# An antibody Fv against a Lacal_2735 family protein

The target was a Lacal_2735 family protein from Bacteroidales.

Target sequence: MEKYNRIVIELYKKCFSDHINGKEIDENVVSEAQKELNFAIDKAKVHNEPTDELESLKEDINHLKYNLL

Starting Fv, numbered sequentially along each chain: VH: QVQLVQSGAEVKKPGASVKVSCKASGYNFNLYSINWMRQAPGQGLEWMGWIRTVIDWKTYADKFQGRVTFTLDTSISTAYMELSRLRSDDTAVYYCARGLTELPFLLPLAIWGQGTLVTVSS VL: DVVMTQSPLSLPVTLGQPASISCRSSQSLLRRDGNSALHWYLQKPGQSPQLLIYEASNRASGVPDRFSGSGSGTDFTLKISRVEAEDVGVYYCMQDLRYPPTFGQGTKLEIK

Here is the predicted structure of the unmutated complex.
Amino acid sequence: MEKYNRIVIELYKKCFSDHINGKEIDENVVSEAQKELNFAIDKAKVHNEPTDELESLKEDINHLKYNLL
Amino acid sequence: QVQLVQSGAEVKKPGASVKVSCKASGYNFNLYSINWMRQAPGQGLEWMGWIRTVIDWKTYADKFQGRVTFTLDTSISTAYMELSRLRSDDTAVYYCARGLTELPFLLPLAIWGQGTLVTVSS
Amino acid sequence: DVVMTQSPLSLPVTLGQPASISCRSSQSLLRRDGNSALHWYLQKPGQSPQLLIYEASNRASGVPDRFSGSGSGTDFTLKISRVEAEDVGVYYCMQDLRYPPTFGQGTKLEIK
């Protein structure tokens, strides 16, 4: 059973799978992944749940967007 | 103290499988990827793949696709690498390593396990 | 795959003298942020590799300042200002910008 929202994980994997396979990264997918991660982080804060794992995934997406694209 | 401690040396016959463990301590295991490399005797380093621990997502080098499997036991902060259908040219020291940062792809590999010698012979 | 080519492959050095190792990549390793995805490792006899230099020029924690890295894009150099006995081993460059990550063949440094 997935610990995190499947949509978030699918978007994250899509971003990096394209990079891994040498394909052009879709900026719309990156933006959607950022939005879904931010939403998941905000939801976790409202429920007093740890955010460090989600923040780690968000940092990966930020690195991809700002350093690799 | 951040460290990776690997399981001990193994001797295997061709056709068998081997499973090497890599136990992490001193940091939050879920936040960092684990990379696997190997080094045949007297040879250079070869990257085998990595696992993004937080989401249990695995990437294998093409050469090993179909023969290697990465698994995790997060309850004991341990990563595993299993290589199947062993051949004599799989004889090597196998290493796990963690990056300097949490990023999965642009990782200077700052923390290395001590290595696990796997010998494959008839 | 990105091919990493080191030169020389064997480097005998007199104790106390400088040493220089070249690493060239078949493709640019320059990231958008201006850093190069090129790292140097030392594997001392009987030990695991240890990180020396990351992103072409940054010394890893605990690495003496006699080690320095330079270069950008495709051409990189590791320098040791004065070789000590503890510097013996095999030096590897490694890139992690393009999939898969790849290592150079190694440069074996020996005291002659």
């Amino acid at each position: 059973m997935e610990k995190y929202n499947r949509i978030v994980i699918e978007l994250y994997k899509k971003c990096f799978s394209d990079h891994i396979n040498g394909k052009e990264i879709d900026e719309n997918v990156v933006s959607e992944a950022q939005k879904e991660l931010n939403f998941a982080i905000d939801k976790a804060k409202v429920h007093n749940e740890p955010t460090d794992e989600l923040e780690s995934l968000k940092e990966d997406i930020n690195h991809l967007k700002y350093n690799l694209l | 103290q951040v460290q990776l401690v690997q399981s001990g040396a193994e001797v295997k016959k061709p056709g068998a499988s081997v499973k090497v463990s890599c136990k992490a301590s001193g940091y939050n295991f879920n936040l960092y990827s684990i990379n696997w490399m190997r080094q045949a005797p007297g040879q250079g380093l070869e990257w085998m793949g990595w696992i993004r621990t937080v989401i249990d997502w695995k990437t294998y080098a093409d050469k090993f696709q179909g023969r290697v499997t990465f698994t995790l036991d997060t309850s004991i902060s341990t990563a595993y690498m299993e290589l199947s259908r062993l051949r004599s040219d799989d004889t090597a020291v196998y290493y796990c390593a963690r990056g300097l940062t949490e990023l999965p792809f642009l990782l200077p590999l700052a923390i290395w396990g001590q290595g696990t010698l796997v010998t494959v012979s008839s | 795959d990105v091919v990493m080519t080191q030169s020389p492959l064997s480097l005998p050095v007199t104790l106390g003298q400088p040493a220089s190792i070249s690493c060239r990549s078949s493709q640019s390793l320059l990231r958008r942020d201006g850093n190069s995805a090129l790292h140097w490792y030392l594997q001392k006899p009987g030990q695991s590799p240890q990180l020396l230099i990351y992103e072409a020029s940054n010394r890893a924690s605990g690495v003496p300042d006699r080690f320095s890295g330079s270069g950008s894009g495709t051409d990189f150099t590791l320098k040791i200002s004065r070789v000590e006995a503890e510097d013996v081993g095999v030096y590897y460059c490694m890139q992690d910008l393009r999939y898969p990550p790849t290592f150079g063949q190694g440069t074996k440094l020996e005291i002659k």

All structures and changes in binding were computed, not measured.

## CDR-H2 and the neighbouring loops

Computed against the starting design, VH Val54Arg/VL Asp33Gln was strongly negative for binding. VH Val54 had rested against target Glu53 and Leu57, whereas arginine kept only Glu53. VL Gln33 added target Tyr66, but VH Asn30 and VL Arg32 lost hydrogen bonds. Uncovering the leucine may have hurt, though either replacement could have been responsible.

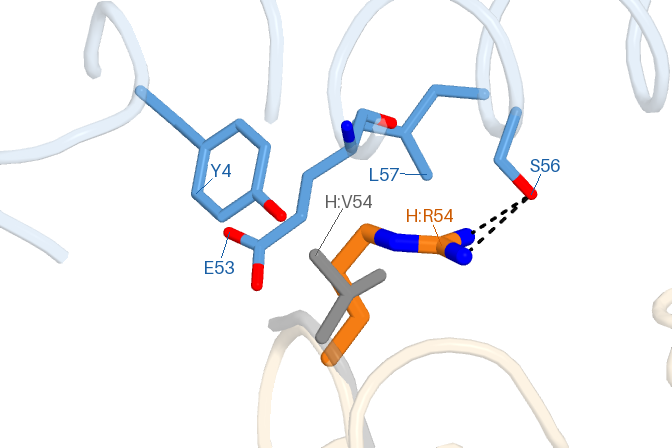
VH Val54Arg, with the old side chain gray, the new one orange, and target Tyr4, Glu53, Ser56 and Leu57 blue. Here and below, any dashes link polar atoms that lie close in one sampled model; some don't hold up in repeat predictions, and the text doesn't count them.

VH Arg52Leu/Leu103Lys was predicted to disfavor binding. VH Arg52 had made a salt bridge to target Asp60 and hydrogen bonds to Tyr12 and Ser56; leucine, with no polar group, merely leaned on Tyr12. VH Lys103 kept target His63 but let go of Glu59 and Asp60. Losing the arginine's network was a likely cost.

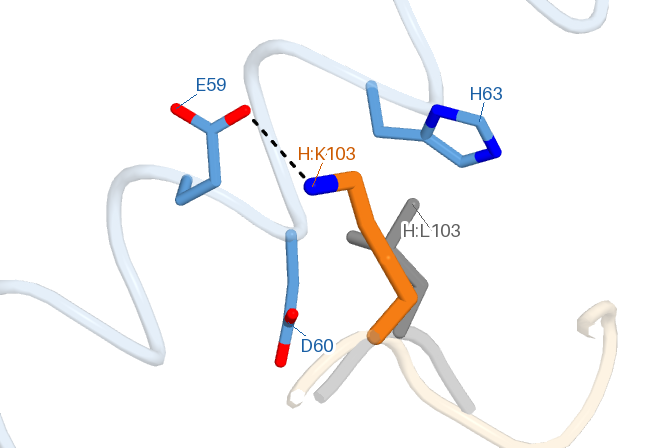
VH Leu103Lys beside target Glu59, Asp60 and His63.

## CDR-H3 and the CDR-L1 edge

Candidate VH Phe105Asp showed essentially no change in predicted affinity. The ring had covered target Phe16 and Ile20; aspartate stayed against Phe16 and hydrogen-bonded to His19, perhaps trading nonpolar contact for a polar one of similar worth.

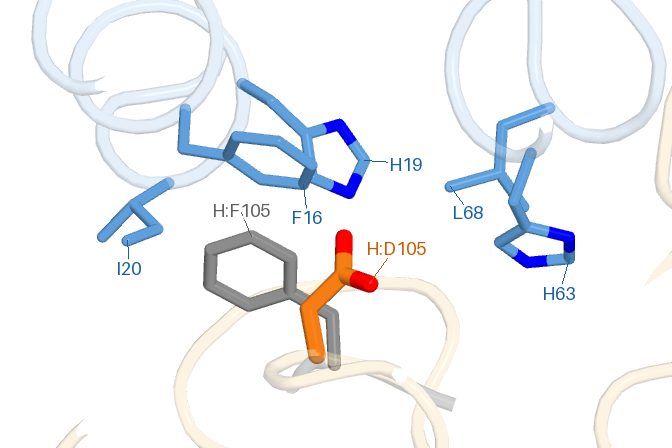
VH Phe105Asp among target Phe16, His19, Ile20, His63 and Leu68.

Compared with the running best, still the starting design, VH Glu102Lys was computed to be flat for binding. Both side chains only grazed target Ser56 and Asp60, which may be why reversing the charge mattered so little.

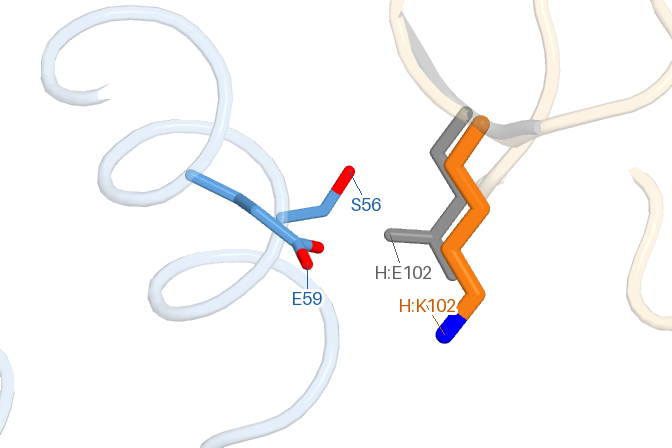
VH Glu102Lys near target Ser56 and Glu59.

In CDR-L1, VL Asp33Lys had a neutral influence on modelled binding. Aspartate had sat against target Asn67, while lysine just brushed Tyr66 and Asn67, and VL Arg32 lost its backbone hydrogen bond to Asn67. This edge apparently tolerated some loosening.

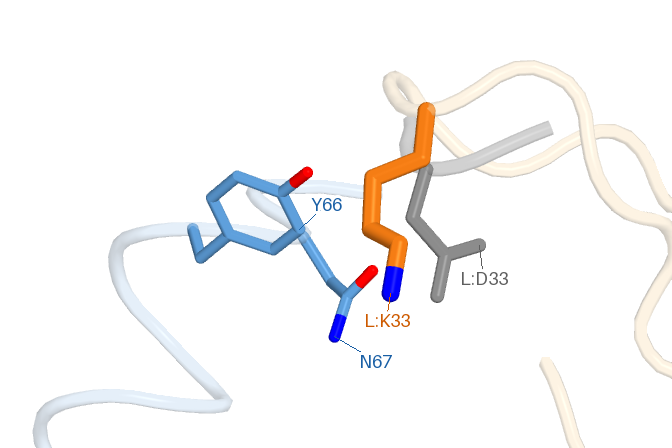
VL Asp33Lys beside target Tyr66 and Asn67.

Candidate VH Glu102Thr gained predicted affinity and became the running best. Like glutamate, threonine only skimmed target Ser56 and Asp60, now also Glu59, while VH Phe105 slipped off target Ile20. These contacts did not explain the gain, though a small, uncharged residue may have suited this acidic stretch better than either long, charged one.

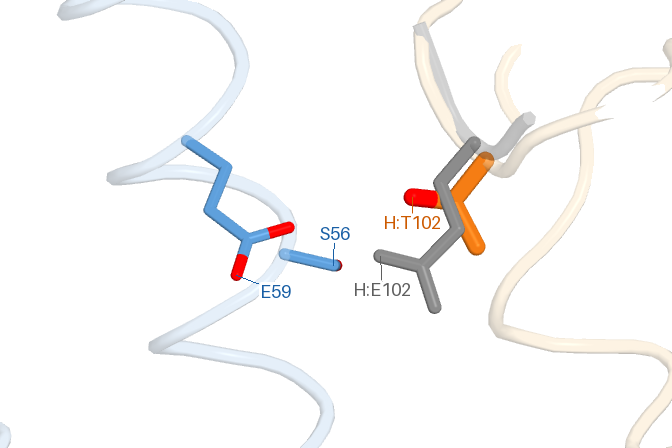
VH Glu102Thr near target Ser56 and Glu59.

Computed on that background, VH Pro104Leu/Pro108Gly was positive for binding, and both replacements were carried forward. VH Pro104 had simply abutted target Asp60. Leucine reached target Phe16 and made a backbone hydrogen bond to Asp60, plausibly through the amide hydrogen that proline lacks. VH Phe105 also regained target Ile20. VH position 108 had no lasting contact before or after, but glycine could have helped the loop settle.

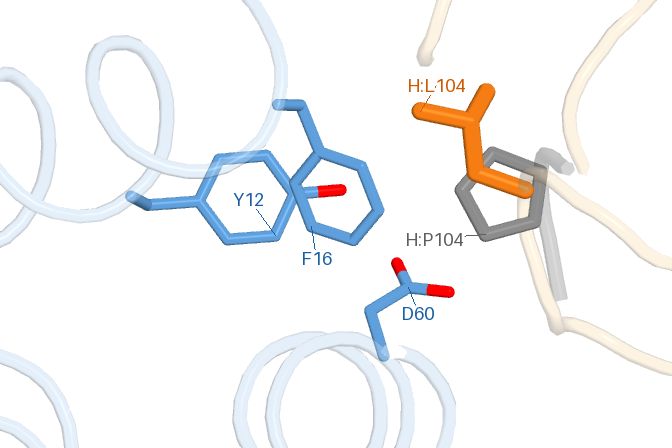
VH Pro104Leu with target Tyr12, Phe16 and Asp60.

## The target's acidic helix and C-terminus

VH Val54Lys/Thr102Asp was predicted to disfavor binding strongly. Lysine kept target Leu57 and exchanged contact with Glu53 for a hydrogen bond to Ser56, while VH Arg52 lost its bond to that serine's backbone. Aspartate, like threonine, hardly met the target, but it placed a negative charge near target Asp60. Either repulsion or the disturbed arginine could have contributed.

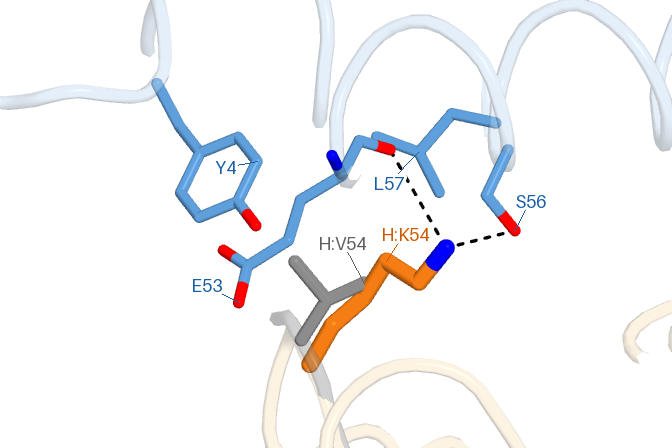
VH Val54Lys among target Tyr4, Glu53, Ser56 and Leu57.

Candidate VL Arg31Asn/Tyr99Ile showed a large loss in predicted affinity. VL Arg31 had lain against target Leu68; asparagine hydrogen-bonded to Asn67 instead, and VL Asp33 lost its hold on that residue. Isoleucine preserved the tyrosine's contact with target Ile20, so the rearranged CDR-L1 was the more visible suspect, though not a proven one.

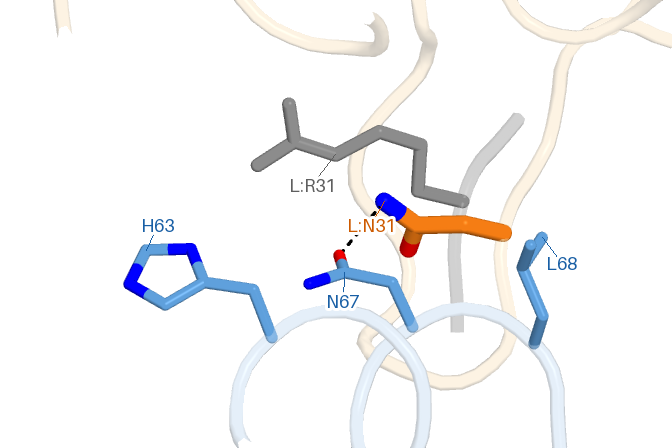
VL Arg31Asn with target His63, Asn67 and Leu68.

Against the running best, VH Val54Tyr/VL Arg32Lys was computed to be negative for binding. Tyrosine retained both of valine's partners. Lysine still held target Asn67 and Leu69 but lacked the arginine's contact with Tyr66 and backbone bond to Leu68, suggesting a less complete grip on the C-terminus.

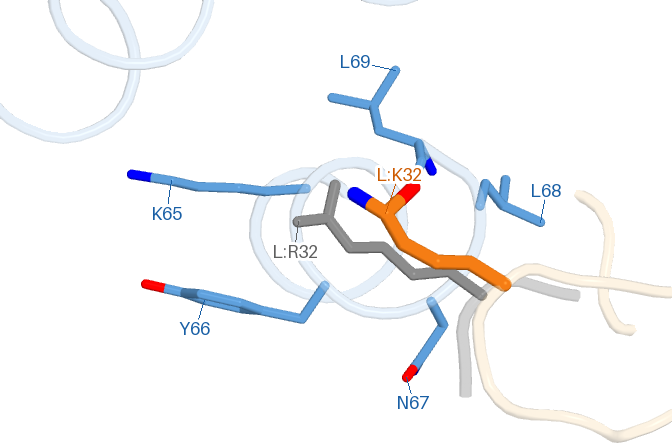
VL Arg32Lys along target Lys65, Tyr66, Asn67, Leu68 and Leu69.

## CDR-H3 around target Phe16

Within CDR-H3, VH Thr102Glu/Leu104Pro strongly disfavored modelled binding. The restored glutamate hydrogen-bonded to target Ser56, while VH Arg52 lost its bond to that residue's backbone. Proline gave up target Phe16 and the backbone bond to Asp60. Since VH Gly108 remained, it seemed insufficient by itself to sustain the earlier gains.

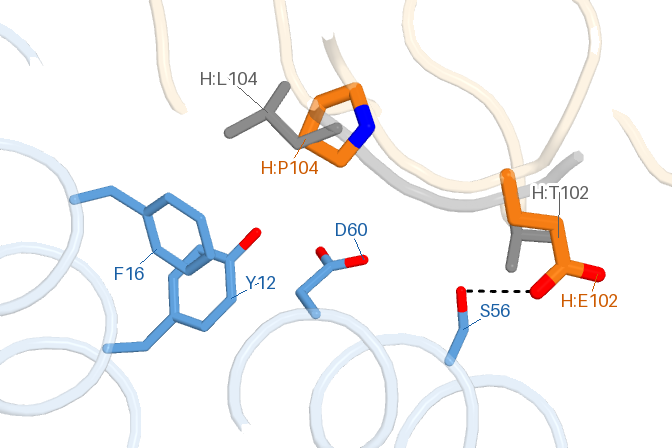
VH Thr102Glu/Leu104Pro with target Tyr12, Phe16, Ser56 and Asp60.

Candidate VH Phe105Thr/VL Ala60Phe gained predicted affinity and became the running best. Threonine kept only target Phe16, shedding His19, Ile20, Leu68 and a backbone bond to His63. Meanwhile, VH Trp50 and Thr59 closed onto target Ile20, and VH Thr102 hydrogen-bonded to target Glu59, although a few other contacts lapsed. The smaller residue may have let the loops reseat. VL position 60 made no stable target contact either way, but an indirect contribution could not be excluded.

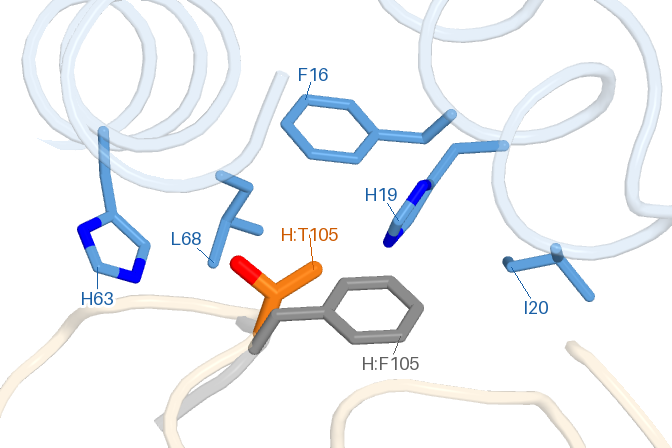
VH Phe105Thr among target Phe16, His19, Ile20, His63 and Leu68.

## Around target Tyr12, Asn67 and His63

The computed effect of VH Asn30Ile/Trp57Asp on binding was strongly negative. The tryptophan had spanned target Tyr12, Lys13 and Phe16, and aspartate reached only Lys13. Isoleucine still touched target Glu53 but could not supply asparagine's hydrogen bond. Stripping a broad ring from an aromatic patch probably hurt, although the two effects were not separated.

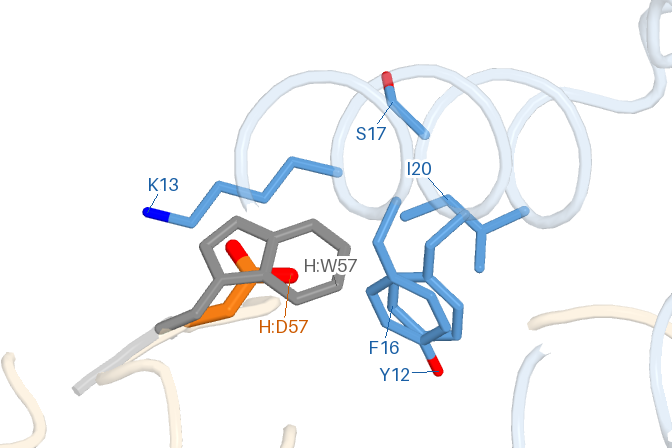
VH Trp57Asp facing target Tyr12, Lys13, Phe16, Ser17 and Ile20.

In CDR-L1, VL Asp33Tyr was predicted to disfavor binding. By now aspartate both rested on target Asn67 and shared a backbone hydrogen bond with it; tyrosine abandoned these for Tyr66. Lysine had been tolerated earlier, so the ring's bulk seemed a likelier cause than the missing negative charge.

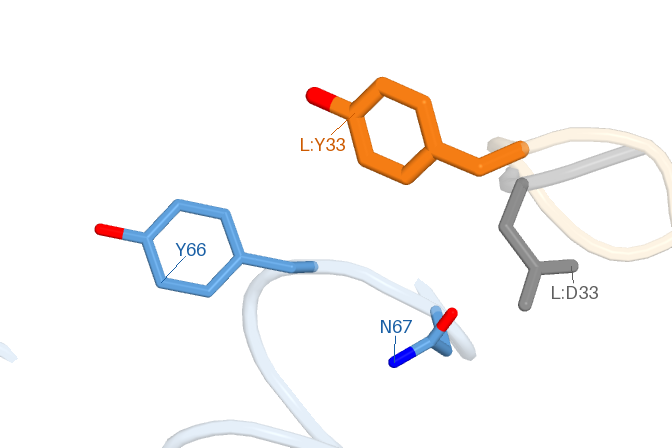
VL Asp33Tyr beside target Tyr66 and Asn67.

Candidate VH Leu103Tyr/Thr105Asp showed a large loss in computed affinity. Tyrosine kept leucine's partners, target Glu59 and His63, and aspartate retained Phe16 while adding Leu68 and a hydrogen bond to His63. VH Thr102 lost its bond to target Glu59, but the contacts otherwise explained little. VH Asp105 had been neutral in the starting loop, pointing tentatively to the tyrosine or the changed surroundings.

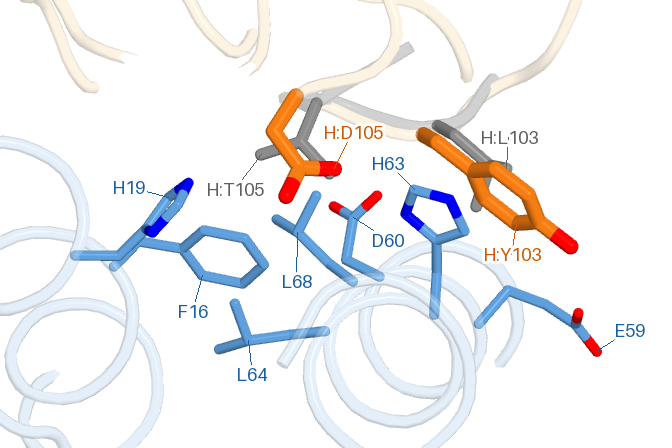
VH Leu103Tyr/Thr105Asp with target Phe16, Glu59, His63 and Leu68 among the residues drawn.

## The whole interface

The best design overall carried VH Glu102Thr/Pro104Leu/Phe105Thr/Pro108Gly and VL Ala60Phe. It was predicted to bind far better than the starting Fv, with a confidently modelled interface.

Final Fv: VH: QVQLVQSGAEVKKPGASVKVSCKASGYNFNLYSINWMRQAPGQGLEWMGWIRTVIDWKTYADKFQGRVTFTLDTSISTAYMELSRLRSDDTAVYYCARGLTTLLTLLGLAIWGQGTLVTVSS VL: DVVMTQSPLSLPVTLGQPASISCRSSQSLLRRDGNSALHWYLQKPGQSPQLLIYEASNRFSGVPDRFSGSGSGTDFTLKISRVEAEDVGVYYCMQDLRYPPTFGQGTKLEIK

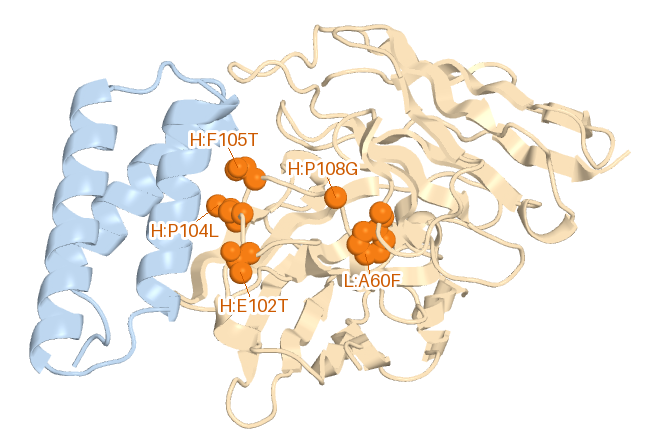
The final complex, with the target pale blue, the Fv pale orange and side chains that differ from the start as orange spheres.

In CDR-H2, the predictions favored keeping VH Arg52 to bond with target Tyr12, Ser56 and Asp60, a broad aromatic at VH 57 over target Tyr12, Lys13 and Phe16, and compact hydrophobic residues at VH 54 and 55. In CDR-H3, they favored a small, neutral residue at VH 102, leucines at 103 and 104, and threonine at 105 beside target Phe16. At the target's C-terminus, they favored keeping VL Arg31, Arg32 and Asp33, whose hydrogen bonds went to the target's backbone.

They argued against tyrosine at VL 33 and, less directly, against charged or bulky residues at VH 54, aspartate at VH 57 and proline at VH 104. Only VH 102, VH 105 and VL 33 were ever replaced alone, so the other preferences rested on paired replacements or modelled contacts.